Scientist: The surface this binder covers is a patch of helices and neighboring loops on a CAAX protease from Bacillota.

The target sequence is: MVTDLSANNNIKKPTTFEEQIEILKARNMVISDVEKAKNILKRISYYRLSAYMLTLKENDRFYDGVSLEDVYNLYEFDKKLRNLLLGMLESIEITFRTHIAYLLAHKYGPIGYLDKNNFQNDQYHNDMILQINKEIDRSDELFIKHYKDKYKGIFPIWVAIEVTSFGLLSKIFSNMKNVDKKEIAESYYNIPYRYIESWLYVFSTIRNICAHYGRLYNRKLTITPRLDKKDKMKGINNNSIFSVLYIMGKVYLNKPAWESFVTNIKALIEEYENVDIKLMGFPAKWETLLRQVQ

The starting minibinder is: SPDYDQSYFEYMQILYAWDTFTLAQFKAKMIALAEKYKGDNQAAFEQAKADVEAAEDFGEVQQAMYRFLGEAFNPPDDDR

Structure prediction before any mutation:
């Protein structure tokens, strides 16, 4: 690097917590307790909080009466929402690993996933195998080391599937033979496999957002779930987080735990009175829709 | 139908690569897919092309393609 970064005018000068407070005040934010505001900024960077200011201002001026506590409450709501979704997504991911490993093992044998003829596209199969092998090579897990040592690095599908990401898992499902995708989707869910394909990829993108502390509040989805006409007629926007909650209910097999999840969503919304759930695509009858989705 | 299954498979592969395309490139890929699989349903293709061209983001392109796939192939009752 020839240029000294400290002399580069393209990099903004850092601001103190006190300077950040003055910037917010100059933009019409109410800050009545400066020490409390500084404590918030010490725990959560100004940049990260700024993502939650978007719905509270226009033309870089906060609406009258907006406080830093209002922004902090949206941040905390979204943090708790991410945690609820992560728990649900973990269960769904593990369940689909189980479906896929079981079918592949019983139909094609323990190492049949290595045979490209059991899949639709040879290049995508090769990419899958390369990524599985990369993750196996990088793993410190004892069960992986056991299979490396005992079986000369030959891994049955029920071991190999454990190193996959949700994103890779969704791509594996898509590249399976259509009859095999249909068997899984219909036998467990009575849903056409092409909806399951769409939903697995949506779930993988949402899990990544949650795991990287991304903002769900007022998010418009880039990857959207396929919805049938009946669900669209219920007022479900497929570009919204509500649509993700809805399709989770379609595939989540533990009904009592699903009821608890909906209750937890309701309790979370009630805890944070400044949250506008319409910005997350919640229709008026959202609780009924979620409780009756199954 | 084999054409429905193949069109959906190819749709998903374009979708998995979405972040390698600009919106304009993504639209072009999806219009080309719709044209490839329109069969006798020129009206469904023209509607899909119009919807994709009007789309403002990746999500709207996806919804246009789901409408095309549903209408062009008249899928089994579980897709209605």

Colleague: All structures and outcomes here are predictions from a modeled interface, not measurements. Residues we number up to 80 are the binder's, and higher ones are the target's.

Scientist: The first round makes D5W, M12K and F58L. Asp5 touches the target's Asn178 and hydrogen-bonds to Tyr193, Met12 rests on Glu197, and Phe58 on Thr222. Is the variant a stronger or weaker binder than the start?

Colleague: Much weaker, by prediction. No reliable bound arrangement emerges, so the contacts cannot tell us which edit is responsible.

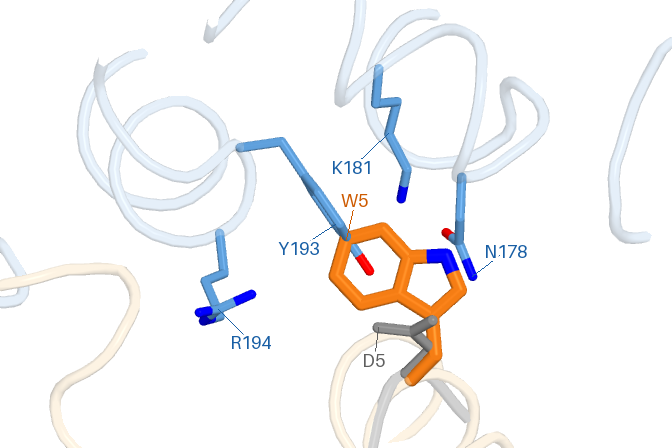
D5W is laid onto the earlier pose near Asn178, Lys181, Tyr193 and Arg194, with the old side chain gray, the new one orange and target residues blue. The close-ups each come from a single predicted structure, whose polar contacts are dashed; a bond that most other predictions lack is treated as absent in the text.

Scientist: Next come F9Y, L15Y and P76D. Phe9 lies against Gln120, Asn121 and Tyr124, Leu15 against Tyr201 and Ile223, and Pro76 has no lasting contact. Is affinity enhanced?

Colleague: No, predicted affinity is greatly diminished, and the binder's placement is uncertain. Position 9 or 15 may lack room for tyrosine, but no edit is isolated.

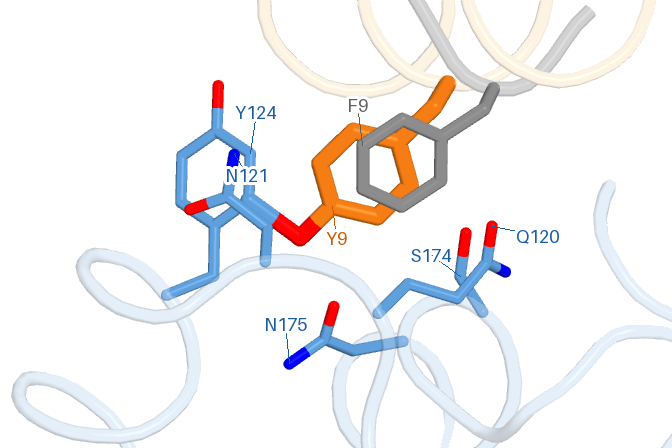
F9Y is shown with the target's Gln120, Asn121 and Tyr124.

Scientist: Met12 touches Glu197, Gln62 hydrogen-bonds to Thr222 and Thr224, and Asp78 meets Pro192 and pairs with Arg194. What happens with M12H, Q62M and D78Y?

Colleague: Binding is expected to deteriorate sharply. His12 still touches Glu197, but Tyr78 loses its hold and Met62 merely leans on Ile223 and Thr224. Methionine cannot replace glutamine's hydrogen bonds to that loop's backbone, which plausibly contributes.

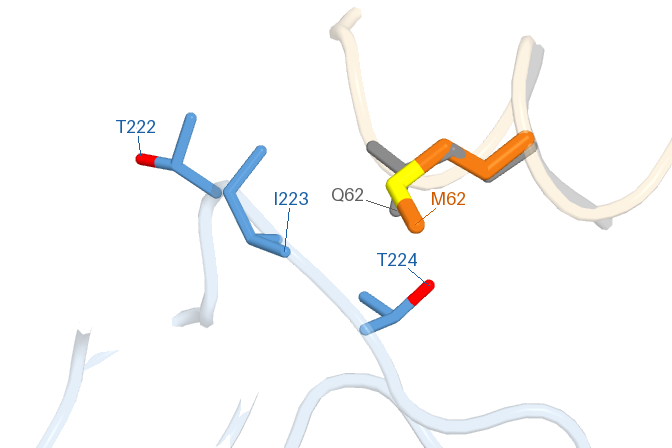
Q62M is shown with the target's Thr222, Ile223 and Thr224.

Scientist: Tyr8 hydrogen-bonds to Arg194's backbone and touches Glu197 and Arg226. Asp57 forms a salt bridge with Lys220, while Leu69 has no regular partner. Would Y8E, D57L and L69I be a gain or a loss?

Colleague: A predicted loss. Glu8 pairs with Arg226 but sits near the negative Glu197, so repulsion may be part of the cost. Leu57 only grazes Lys220, as Ile69 does Arg226.

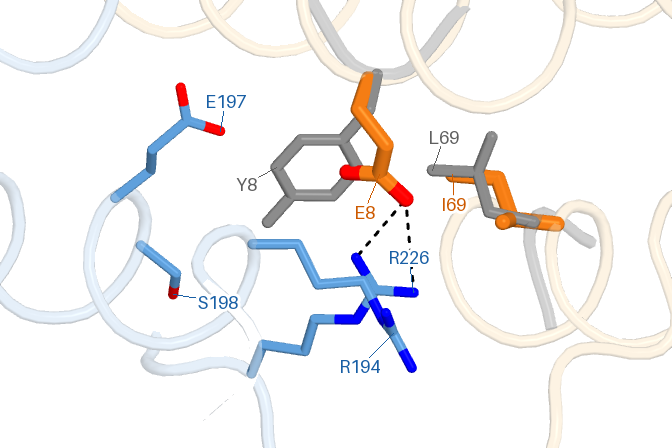
Y8E and L69I are shown with the target's Arg194, Glu197 and Arg226.

Scientist: Tyr66, on helix 4, hydrogen-bonds to Ser198 and lies against Arg226. What is the impact of Y66K alone?

Colleague: Computed binding strength decreases steeply, leaving no dependable pose. The likely reason is that lysine removes the ring beside Arg226 and puts positive charge next to positive charge.

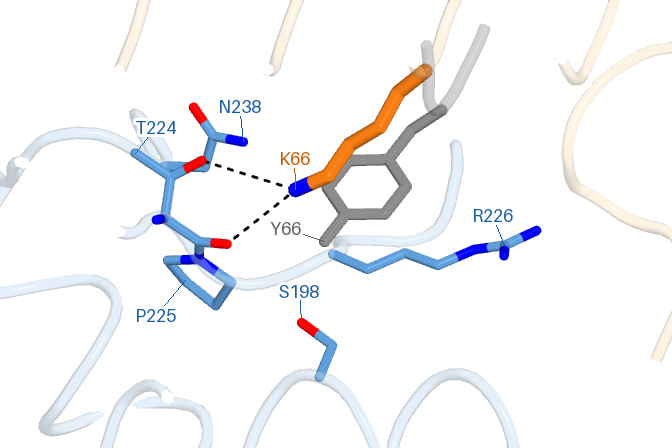
Y66K is shown with the target's Ser198, Thr224 and Arg226.

Scientist: Trp18, on helix 1, covers Tyr201, Thr222 and Ile223. Is W18Q stronger or weaker than the start?

Colleague: Stronger in the prediction, and it becomes the working design. Gln18 keeps touching Ile223 and hydrogen-bonds to Thr222's backbone, while Gln63 gains a bond to Pro225's backbone. This loop seems to reward a polar partner more than bulk here.

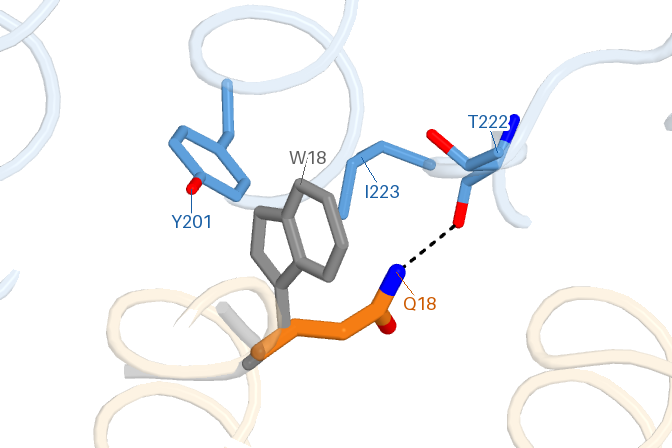
W18Q is shown with the target's Tyr201, Thr222 and Ile223.

Scientist: Now take Y4N, Y8W and Y16F. Tyr4 touches Arg194 and hydrogen-bonds to Arg226. Tyr8 contacts Arg194 and Glu197. Tyr16 bonds to Ser170's backbone amid Lys171, Ser174 and Tyr201. Is affinity enhanced over the working design?

Colleague: Yes, modeled affinity is enhanced, and all three carry forward. Trp8 spreads across Tyr193, Arg194, Ser198 and Arg226 and hydrogen-bonds to Glu197. Phe16 keeps the ring contacts, and Asn4 just brushes Arg194. Tryptophan's broad ring and NH donor plausibly suit this spot, though the credit belongs to the set.

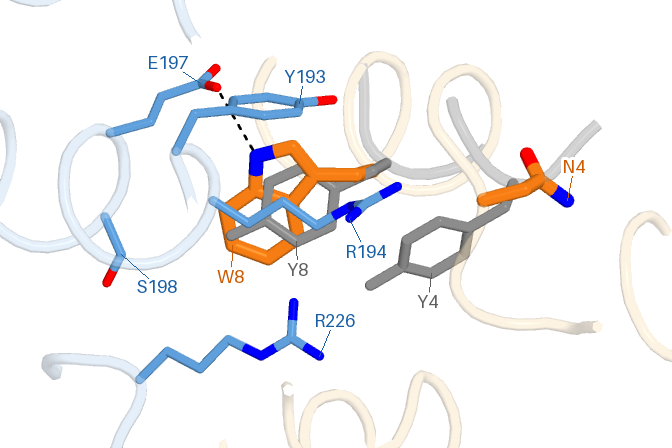
Y8W and Y4N are shown with the target's Tyr193, Arg194, Glu197 and Arg226.

Scientist: Leu15 touches Tyr201 and Ile223, Gly70's backbone bonds to Arg226, and Asn74 has no stable contact. What happens with L15V, G70D and N74G?

Colleague: Binding is predicted to improve, so these join the working design. Val15 retains Tyr201, Gly74 stays unengaged, and Asp70 forms a salt bridge with Arg226. Elsewhere, Glu60 pairs with Lys220 and Pro76 settles on Pro192 and Arg194. Charge pairing and a repositioned tail may both help.

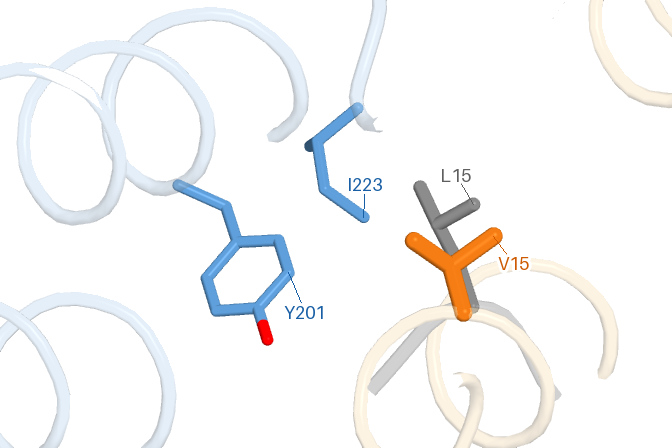
L15V is shown with the target's Tyr201 and Ile223.

Scientist: Phe58 now skims Thr222, Asp70 pairs with Arg226, and Asp77 sits near the like-charged Asp228. Would F58Y, D70F and D77N be a gain or a loss?

Colleague: A large computed loss, with no trustworthy pose. Removing the Asp70 salt bridge is a reasonable suspect, but the other edits cannot be cleared.

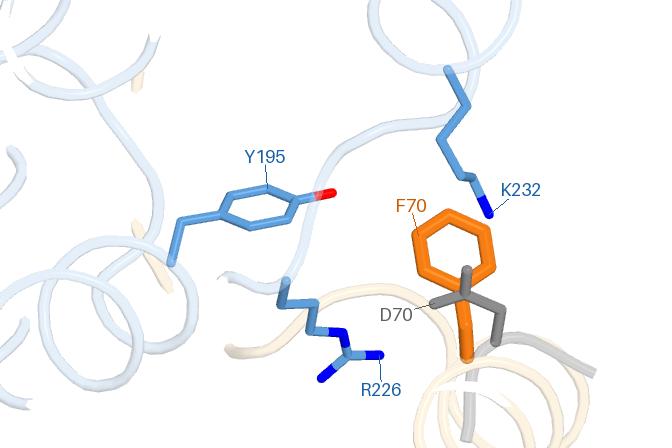
D70F is laid onto the earlier pose near the target's Tyr195, Arg226 and Lys232.

Scientist: Asn4 brushes Arg194, while Glu60 and Asp70 pair with Lys220 and Arg226, respectively. How do N4Y, E60N and D70G affect binding strength?

Colleague: Predicted strength falls a long way. Tyr4 rests on Arg194, but both salt bridges vanish and Trp8 loses packing against Tyr193 and Glu197. Suspicion again falls on removing Asp70, though never as a lone edit.

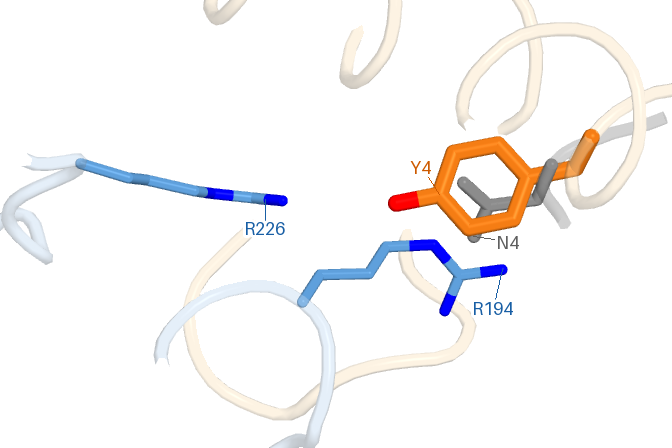
N4Y is shown with the target's Arg194 and Arg226.

Scientist: N4M alone replaces that lightly touching Asn4. Stronger or weaker?

Colleague: Neither, it is predicted to be about on par, so Asn4 stays. Met4 lies against Arg194 while Trp8 loses contact with Tyr193, perhaps an even trade.

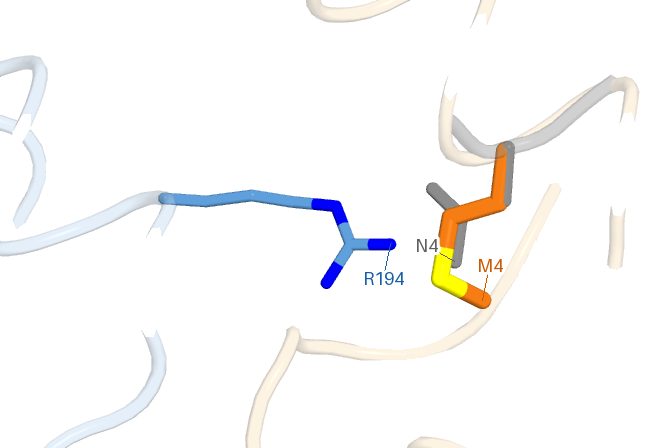
N4M is shown with the target's Arg194.

Scientist: Gly59, on helix 4, scarcely reaches Leu221, Thr222 and Thr224. Does G59A enhance affinity?

Colleague: No, modeled affinity is comparable, and glycine stays. Ala59 only skims Leu221, Thr224 and Asn239, so its methyl probably adds little. Glu60's salt bridge disappears without evident cost.

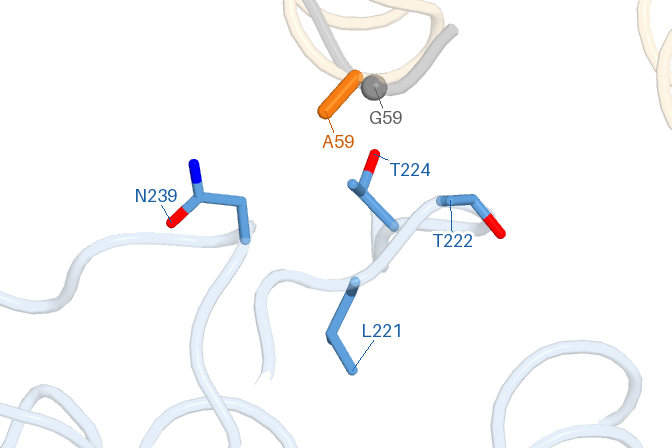
G59A is shown with the target's Leu221, Thr222, Thr224 and Asn239.

Scientist: Asp57, in a binder loop, pairs with Lys220. What happens with D57M?

Colleague: Binding is expected to stay level, and the edit is not kept. Met57 rests against Lys220, which loses its salt bridges to both Asp57 and Glu60. That suggests pairing with this lysine matters little.

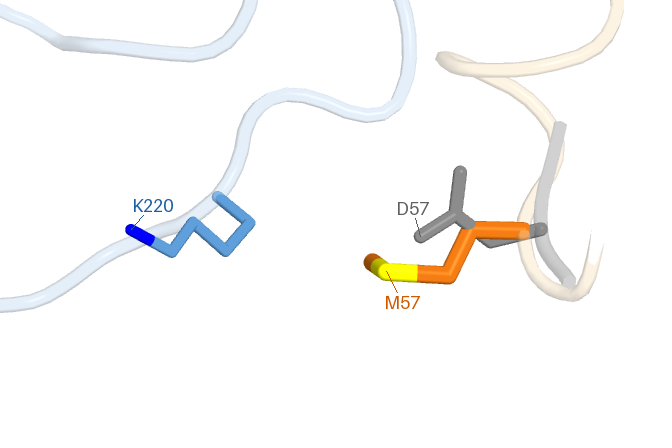
D57M is shown with the target's Lys220.

Scientist: Phe16 sits against Lys171, Ser174 and Tyr201. Would F16Y be a gain or a loss?

Colleague: Neither, by prediction, so Phe16 remains. Tyr16 keeps those contacts and restores the hydrogen bond to Ser170's backbone. The ring seems to do the work, perhaps because the hydroxyl only swaps a bond to water for one to protein.

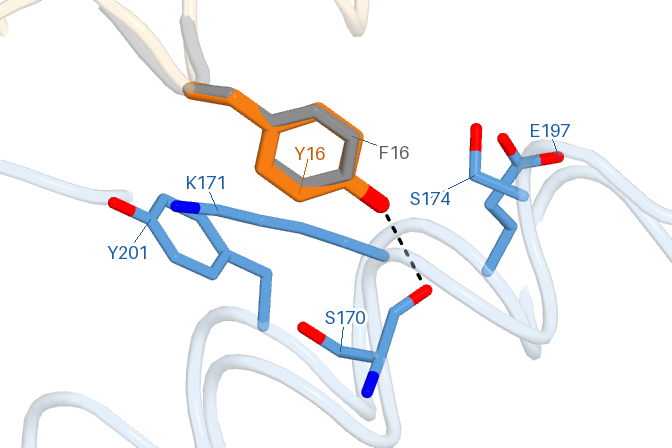
F16Y is shown with the target's Ser170, Lys171, Ser174 and Tyr201.

Scientist: Which design ranks best overall?

Colleague: The one carrying Y4N, Y8W, L15V, Y16F, W18Q, G70D and N74G. It has a confidently modeled interface and is predicted to bind far better than the start.

Its sequence is: SPDNDQSWFEYMQIVFAQDTFTLAQFKAKMIALAEKYKGDNQAAFEQAKADVEAAEDFGEVQQAMYRFLDEAFGPPDDDR

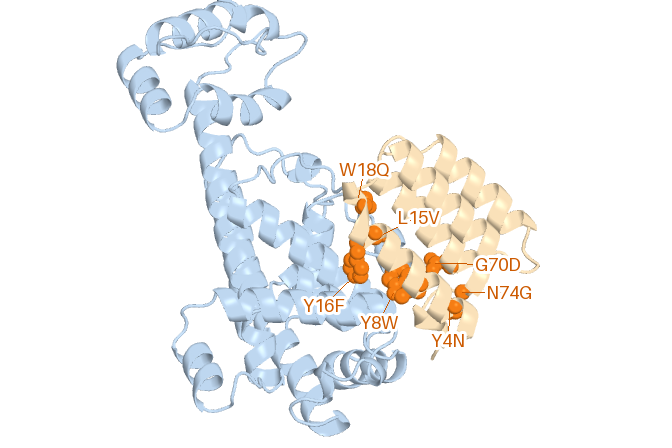
The final complex shows the target in pale blue and the binder in pale orange, with side chains that differ from the start as orange spheres.

Scientist: What does this target want from a binder?

Colleague: Along helix 1, the predictions favor a largely nonpolar face: tryptophan at 8, phenylalanine at 9, methionine at 12, a compact aliphatic residue at 15, and phenylalanine or tyrosine at 16. They favor glutamines at 18 and 62 to bond with the backbone of the target's Thr222 loop, and Tyr66 and Asp70 around its Arg226. Among these, only positions 16, 18 and 66 are edited alone, so the rest is less certain.

Positions 4, 57 and 59 tolerate the single edits tried. The predictions argue against lysine at 66 and, more tentatively, against an acid at 8, added bulk at 9 or 15, and giving up Gln62's hydrogen bonds or Asp70's charge.